# Exploring a minibinder for a putative phage activator domain

The target is a Caudoviricetes protein containing a putative bacterial transcriptional activator domain, PF03704. The sequence used here may be just one domain of it.

Target sequence: MSKVKVTWKAYGNKPQIGRFISSVEFETAPITVTLLTQEAHNKALCEGIYEGTNLRAGGYWDIIQPLLSETRTHTAISVGDEIEIDGQVYICADFGFEKIEDVEIKKFGDAVFSVEKVGA

Starting minibinder, 87 residues: MTSDLIRAALDFFRSNGEIGRLFAEYFEEAIESPPPDGDLDDPEAVDRLASVSARRLVRAGVDRDEVREFYRRYKAFAEGYLERRAA

A model of the two together, with the target as the first chain:
């Protein structure tokens, strides 16, 4: 079982439109994939969770939906939102997830403008 | 039943070369997942389908910069389409 924490923070705090900083936590089974590193496994898990919240469908959505605050109407994980798996934080970037220590985050006010992986 | 925006998006994808045809394939697969709650006439719902499709293309090995540029072109197309429909 993996411990997962999803944190919506990309849009900062705009509660009047249902976009505010909040988190949910749950446990889930590992993804069954042959010969993946732990990092590759965790990034694939993040992408599954991303899809569930964006499509509002599937097993991860079924787990997440009842955990949501009554006032959270924007559920789609977006660039700048975070998923923590077993203590390692991954951040949603353009078309992928990265370990948070591997990226540069740029903001406008309290909202995330970009997430870019930095060189070694 | 396919919405007008979904049909327009698929026409756009299919008209835009090999990357567009691949995008269309993943877009159609995303529509065929258990239907999302809500109306597929909602532009935000269509945008979420497109974002999932783009990420699937990158995971399938399509060049990230090419996907990013194509997604940007799609977003401009969709915005223009919605402006014309609203007029």
């Amino acid at each position: 079982m993996s411990k997962v924490k999803v944190t919506w923070k990309a849009y900062g705090n705009k509660p009047q439109i249902g976009r505010f900083i909040s988190s949910v936590e749950f446990e889930t089974a590992p993804i069954t994939v042959t010969l993946l590193t732990q990092e590759a496994h965790n990034k694939a898990l993040c992408e599954g969770i991303y899809e569930g919240t964006n499509l509002r469908a599937g097993g991860y959505w079924d787990i997440i939906q009842p955990l949501l605050s009554e006032t959270r109407t924007h559920t789609a994980i977006s660039v700048g939102d975070e998923i923590e798996i077993d203590g390692q934080v991954y951040i949603c970037a353009d078309f992928g997830f990265e370990k948070i220590e591997d990226v540069e985050i740029k903001k406008f006010g309290d909202a995330v403008f970009s997430v870019e992986k930095v060189g070694a | 039943m396919t919405s007008d925006l979904i049909r327009a998006a698929l026409d756009f994808f299919r008209s835009n070369g090999e990357i567009g045809r691949l995008f269309a394939e993943y877009f159609e697969e995303a529509i065929e997942s258990p239907p999302p709650d809500g109306d597929l006439d909602d532009p935000e719902a269509v945008d979420r389908l497109a974002s999932v499709s783009a990420r699937r293309l990158v995971r399938a090995g399509v060049d990230r910069d090419e996907v990013r540029e194509f997604y940007r072109r799609y977003k401009a197309f969709a915005e223009g389409y919605l402006e014309r429909r609203a007029a």

The target site combines a helical stretch carrying E47, Y50, E51, N54 and L55 with loops carrying R56, A57, D94 and F95. It offers acidic side chains alongside aromatic and aliphatic surfaces, and the binder faces it mainly with helices 3 and 4.

All structures here are modelled, so every effect on binding is a prediction rather than a measurement. Each candidate is made from, and compared with, the best design so far: the incumbent.

## Candidate 1: E44F/R48E/R55E

E44F/R48E/R55E ranks far worse than the starting design, which stays. All three positions lie on binder helix 3. E44 has no steady contact, but R48 hydrogen-bonds to the backbone of target N54, and R55 forms a salt bridge with target E47 while lying against Y50, F95 and G96. The mutant cannot be placed reliably. Charge reversal beside an acidic site plausibly causes repulsion, though no single mutation can be blamed.

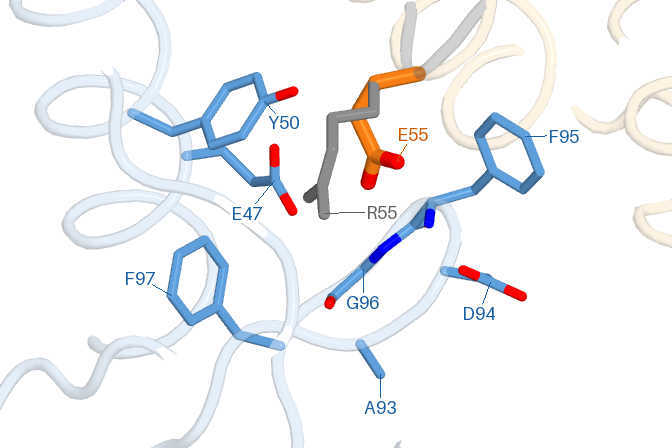
R55E is overlaid on the earlier pose near target E47, Y50 and F95, with the old side chain gray, the new one orange and target residues blue. Throughout, dashed lines are the polar contacts of just the one model drawn; the description keeps to bonds found in a majority of the models.

## Candidate 2: R48K/V52R

R48K/V52R is predicted to weaken binding greatly and is dropped. In the incumbent, V52 on helix 3 rests against target E51 and L55. Arginine may be too bulky there, and lysine may not reproduce binder R48's hydrogen bond to target N54. With no dependable model of the mutant complex, both ideas remain guesses.

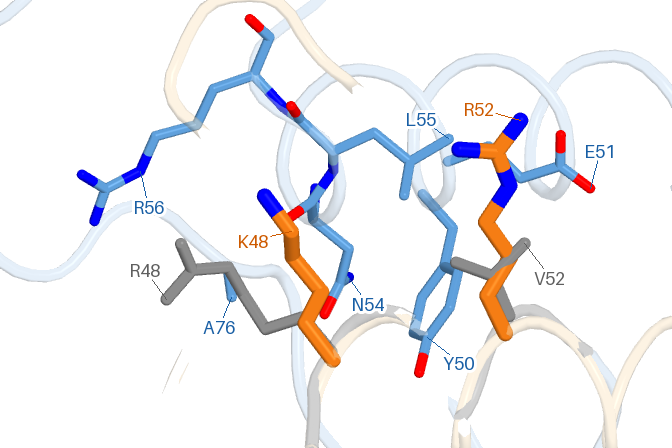
R48K/V52R is overlaid on the earlier pose beside target E51, N54, L55 and R56.

## Candidate 3: L49A/D63P

The predicted effect of L49A/D63P is positive, making this the new incumbent. Binder position 49, on helix 3, only grazes target L55 as either leucine or alanine, and loop position 63 has no lasting contact. Elsewhere, binder D37 loses its contact with target R56. The contacts do not explain the gain, although proline might stiffen the loop before helix 4.

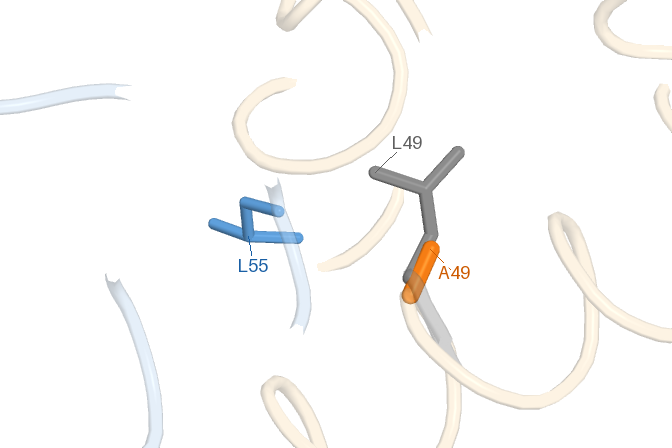
L49A is shown next to target L55.

## Candidate 4: V52P/R68P

V52P/R68P is far inferior by the score and is discarded. The incumbent's V52 nestles against target Y50, E51 and L55, while its R68, on helix 4, leans on target F95. No convincing bound arrangement emerges for the mutant. Proline lacks the backbone NH needed for helical hydrogen bonding, so these mutations may distort both contact helices.

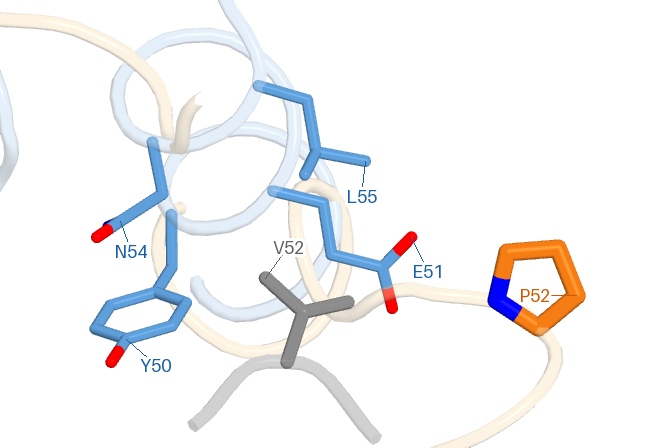
V52P is superimposed on the earlier pose near target Y50, E51, N54 and L55.

## Candidate 5: N16Q/A45L/E79R

N16Q/A45L/E79R ranks better, and all three mutations carry forward. They sit on binder helices 1, 3 and 4, respectively, without consistent target contact before or after. Binder R55 regains a hydrogen bond to target Y50 seen in the starting design. Any benefit is probably indirect, perhaps through helix stability.

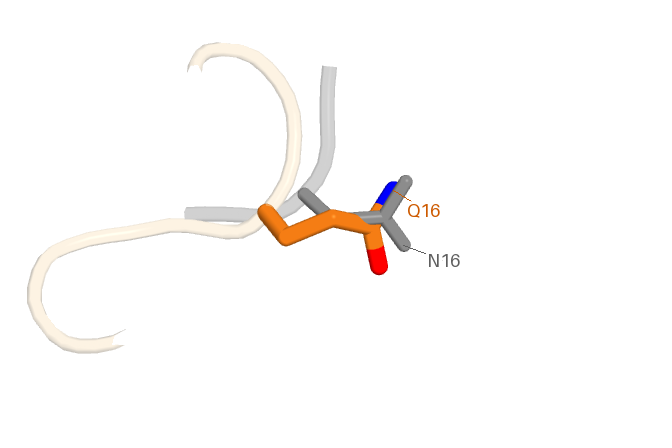
N16Q is shown with no target residue near enough to draw.

## Candidate 6: D47H/R64E

D47H/R64E is predicted to be helpful and becomes the incumbent. On binder helix 4, R64's salt bridge with target E98 gives way to E64 resting against target F95. Binder position 47 has no regular contact in either form. Meanwhile, binder R68 gains packing against target D94, and binder S51 loses its hydrogen bond to target Y50. A closer fit around the target's F95 loop may outweigh the lost polar contacts.

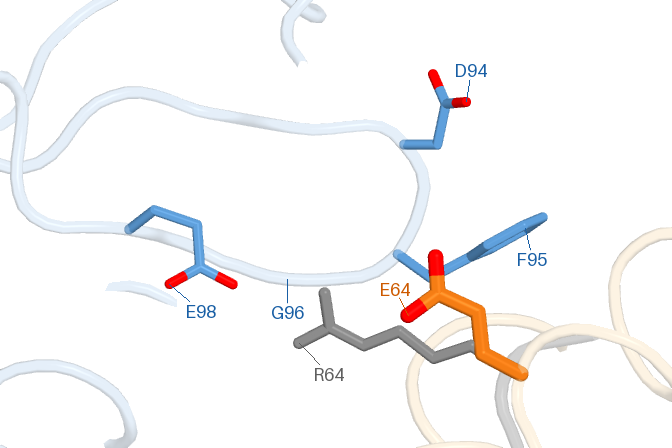
R64E appears with target D94, F95, G96 and E98.

## Candidate 7: V58I/R68Q

V58I/R68Q has a strongly negative predicted effect, so the incumbent holds. Both binder positions still touch target F95, but neutral glutamine cannot keep R68's salt bridge to target D94. Binder V67 also loses contact with F95, and new contacts with target R56 and Y50 evidently do not compensate. The missing charge pair is a plausible cause, though the larger isoleucine could also disturb packing.

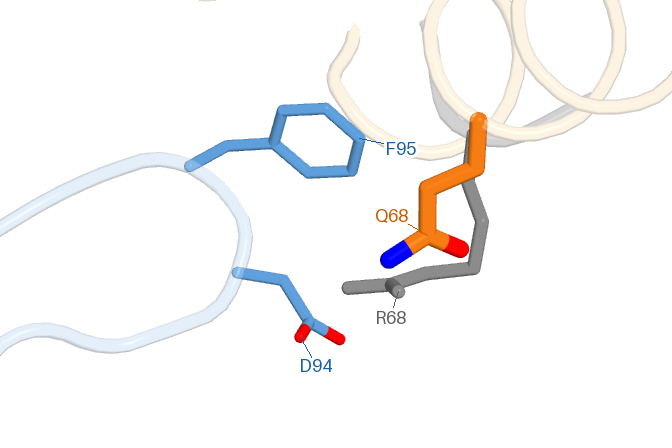
R68Q is shown beside target D94 and F95.

## Candidate 8: D39E/R48M/R55K/E64D

With D39E/R48M/R55K/E64D, the design ranks far worse and is set aside. In the incumbent, loop residue D39 pairs with target R56, R48 bonds to the target backbone at T53 and N54, and E64 touches target F95. The mutant's placement is uncertain. Lysine keeps binder R55's charge but lacks its flat, hydrogen-bonding guanidinium group. That may matter, but so may the other three mutations.

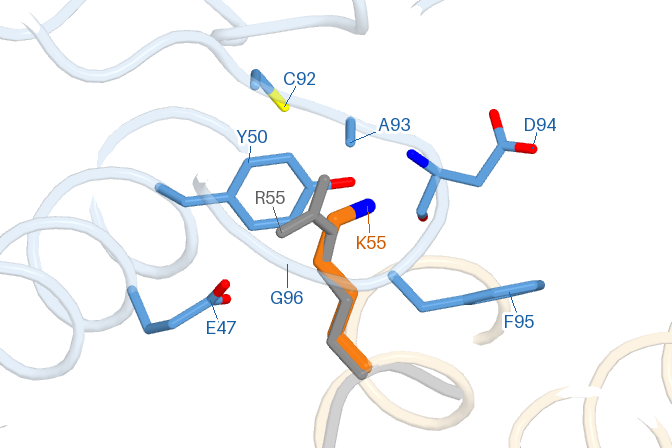
R55K is laid over the earlier pose near target E47, Y50, A93 and F95.

## Candidate 9: P36E/D39E/R55M/R56H

P36E/D39E/R55M/R56H is predicted to be very harmful and is not kept. Beforehand, binder loop residues P36 and D39 lie by the target's R56, while the binder's own R55 and R56 form salt bridges with target E47 and E51, respectively. Methionine and a mostly neutral histidine would be poor partners for those acids, though there is no trustworthy pose to check this against.

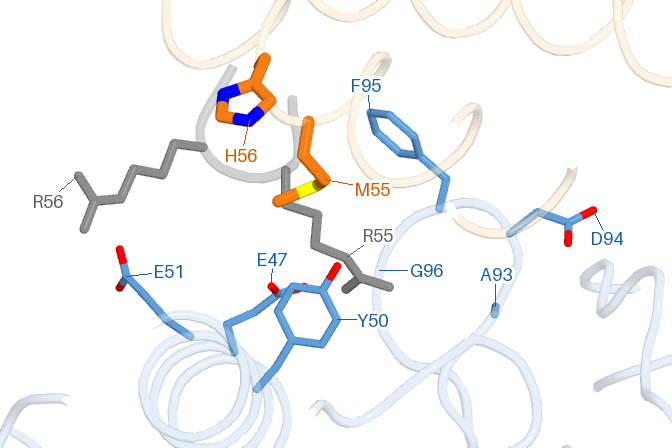
R55M/R56H appears with target E47, Y50, E51 and F95.

## Candidate 10: I19L/E28R/P34I/K75R

I19L/E28R/P34I/K75R is superior by the score and takes over as incumbent. In the binder loop, P34 only brushes target L55 and A57, whereas I34 settles against L55 and neighboring P35 now meets A57. The other mutated positions make no steady contact. Some interactions disappear, including binder R55's hydrogen bond to target Y50 and binder Y71's packing with target F95. Better hydrophobic coverage of L55 is an appealing explanation, but P34I is not tested alone.

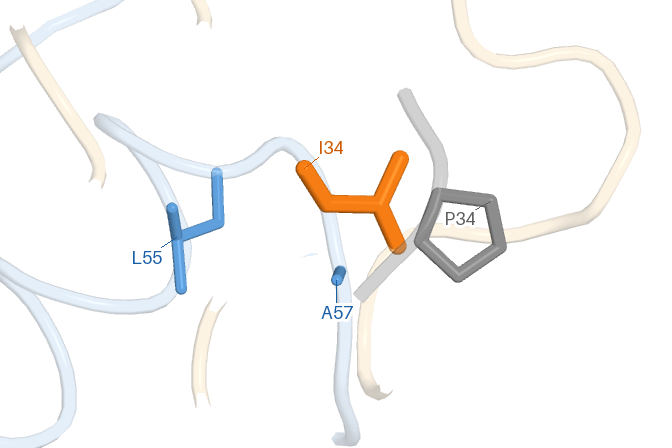
P34I is shown with target L55 and A57.

## Candidate 11: A30V/S33F/A49P/R68I

A30V/S33F/A49P/R68I ranks much worse, leaving the incumbent in place. Before mutation, binder A30 sits against target L55, which binder S33 and A49 only skim. The mutant finds no reliable docking position. Possible causes include crowding around L55, a proline within helix 3, and removal of binder R68's salt bridge to target D94.

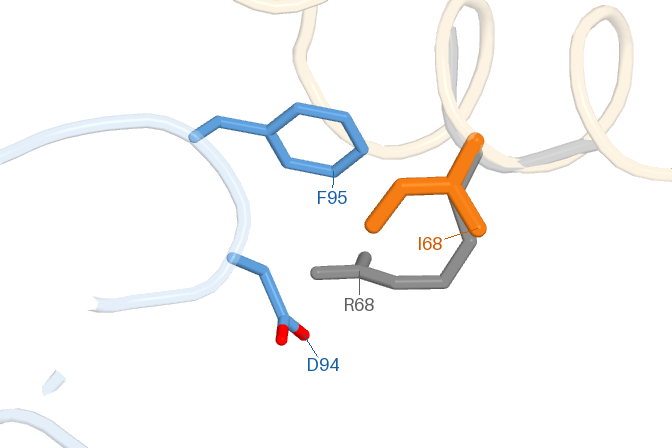
R68I is overlaid on the earlier pose beside target D94 and F95.

## Candidate 12: S33L/R85A

S33L/R85A is predicted to be harmless, ranking about level with the incumbent, which stays. On binder helix 2, leucine packs against target L55 where serine hardly reaches it. Position 85 on helix 4 has no steady contact either way. Extra hydrophobic contact at this edge brings no evident gain in this pairing.

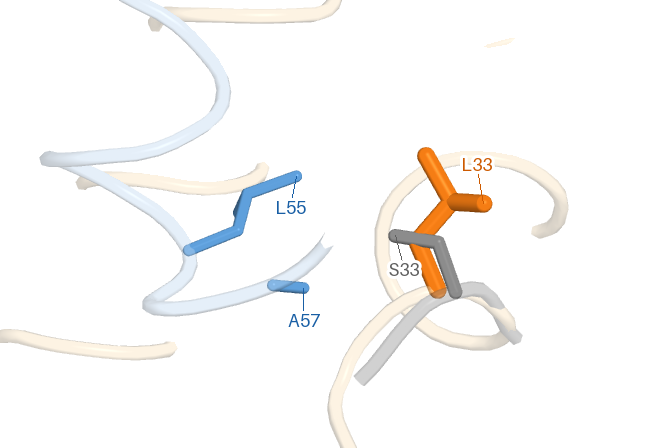
S33L appears next to target L55 and A57.

## Candidate 13: R55L/E64S

R55L/E64S is predicted to weaken binding sharply and is rejected. Leucine still touches target E47, Y50 and F95, but loses arginine's salt bridge to E47 and its hydrogen bonds to the target backbone at A93, D94 and G96. Serine at binder position 64 also gives up contact with F95. Packing alone seems insufficient at position 55, although both mutations may contribute.

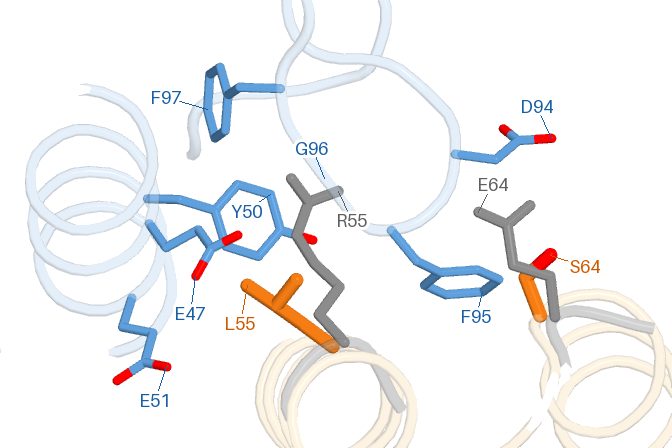
R55L/E64S is shown with target E47, Y50, D94, F95 and G96.

## Candidate 14: E25G/E29R/E66D

The predicted effect of E25G/E29R/E66D is roughly neutral, and the incumbent is unchanged. Binder positions 25 and 29 on helix 2, and 66 on helix 4, make no persistent target contact before or after. That may be why even a charge reversal is tolerated.

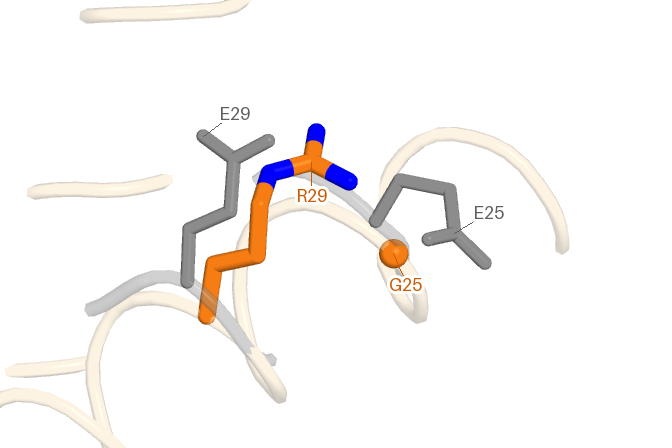
E25G/E29R is shown without target residues, as none is close enough to draw.

## Candidate 15: A54M/R55Q

By the score, A54M/R55Q is far inferior, and neither mutation is retained. Binder position 54 contacts target F95 as either alanine or methionine. Glutamine at 55 keeps packing with target Y50 and F95 and a backbone hydrogen bond to G96, but loses the E47 salt bridge and the bonds to A93 and D94. A neutral amide appears to do only part of arginine's job, though methionine's bulk could also hurt.

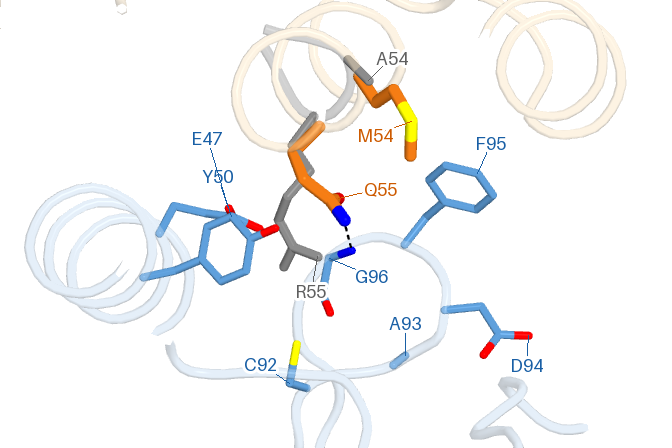
A54M/R55Q appears among target E47, Y50, A93, F95 and G96.

## Candidate 16: R55N/V67I

R55N/V67I ranks far worse and does not replace the incumbent. Binder position 67, on helix 4, keeps its contact with target F95. The short asparagine at 55 engages only target Y50, leaving E47 and the A93 to G96 stretch without arginine's contacts. As with the leucine and glutamine variants, binder V52 also loses contact with Y50. Lost reach and charge are the likeliest explanation.

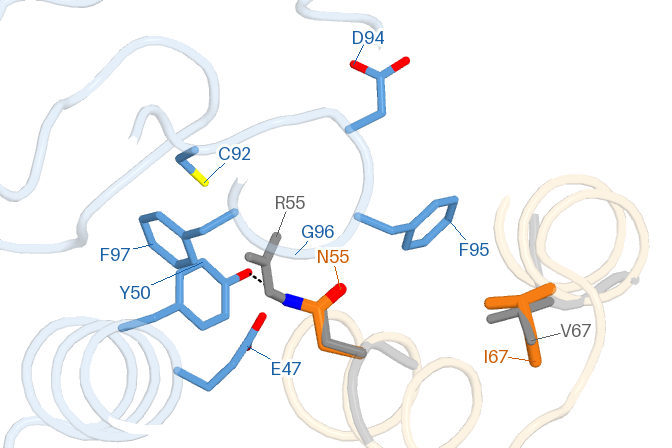
R55N/V67I is shown near target E47, Y50, D94, F95 and G96.

## The final design: L49A/D63P/N16Q/A45L/E79R/D47H/R64E/I19L/E28R/P34I/K75R

The overall best is candidate 10, which also carries the mutations from candidates 3, 5 and 6. It ranks far better than the start, and its interface is predicted with confidence.

Final sequence: MTSDLIRAALDFFRSQGELGRLFAEYFREAIESIPPDGDLDDPELVHRAASVSARRLVRAGVPEDEVREFYRRYRAFARGYLERRAA

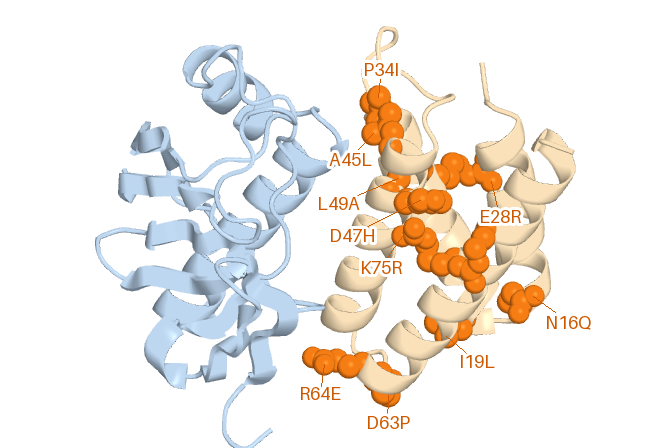
The whole final complex is shown with the target pale blue, the binder pale orange and side chains that differ from the start as orange spheres.

## What this target wants from a binder

The predictions favor arginine at binder position 55, where one side chain pairs with target E47, lies against Y50 and F95, and hydrogen-bonds to the backbone around F95. Every candidate replacing it ranks far worse, even with lysine, although each also carries other mutations. In the favored design, binder R56 and R59 complement the target's E47/E51 patch, binder R68 pairs with target D94, and binder R48 bonds to the backbone of target N54.

Around these charges, the models favor modestly sized hydrophobic side chains. Binder A54, V58 and V67 surround target F95, joined by E64 and R68, while binder A30, I34 and V52 cover target L55. Not every salt bridge appears necessary, since the design improves while losing the one from binder position 64.

The predictions argue against shortening or neutralizing binder R55 or R68, placing acids opposite the target's acidic patch, and putting prolines inside the contact helices. They favor keeping the central arginines and V52 intact while varying the rim, the loops and positions away from the interface.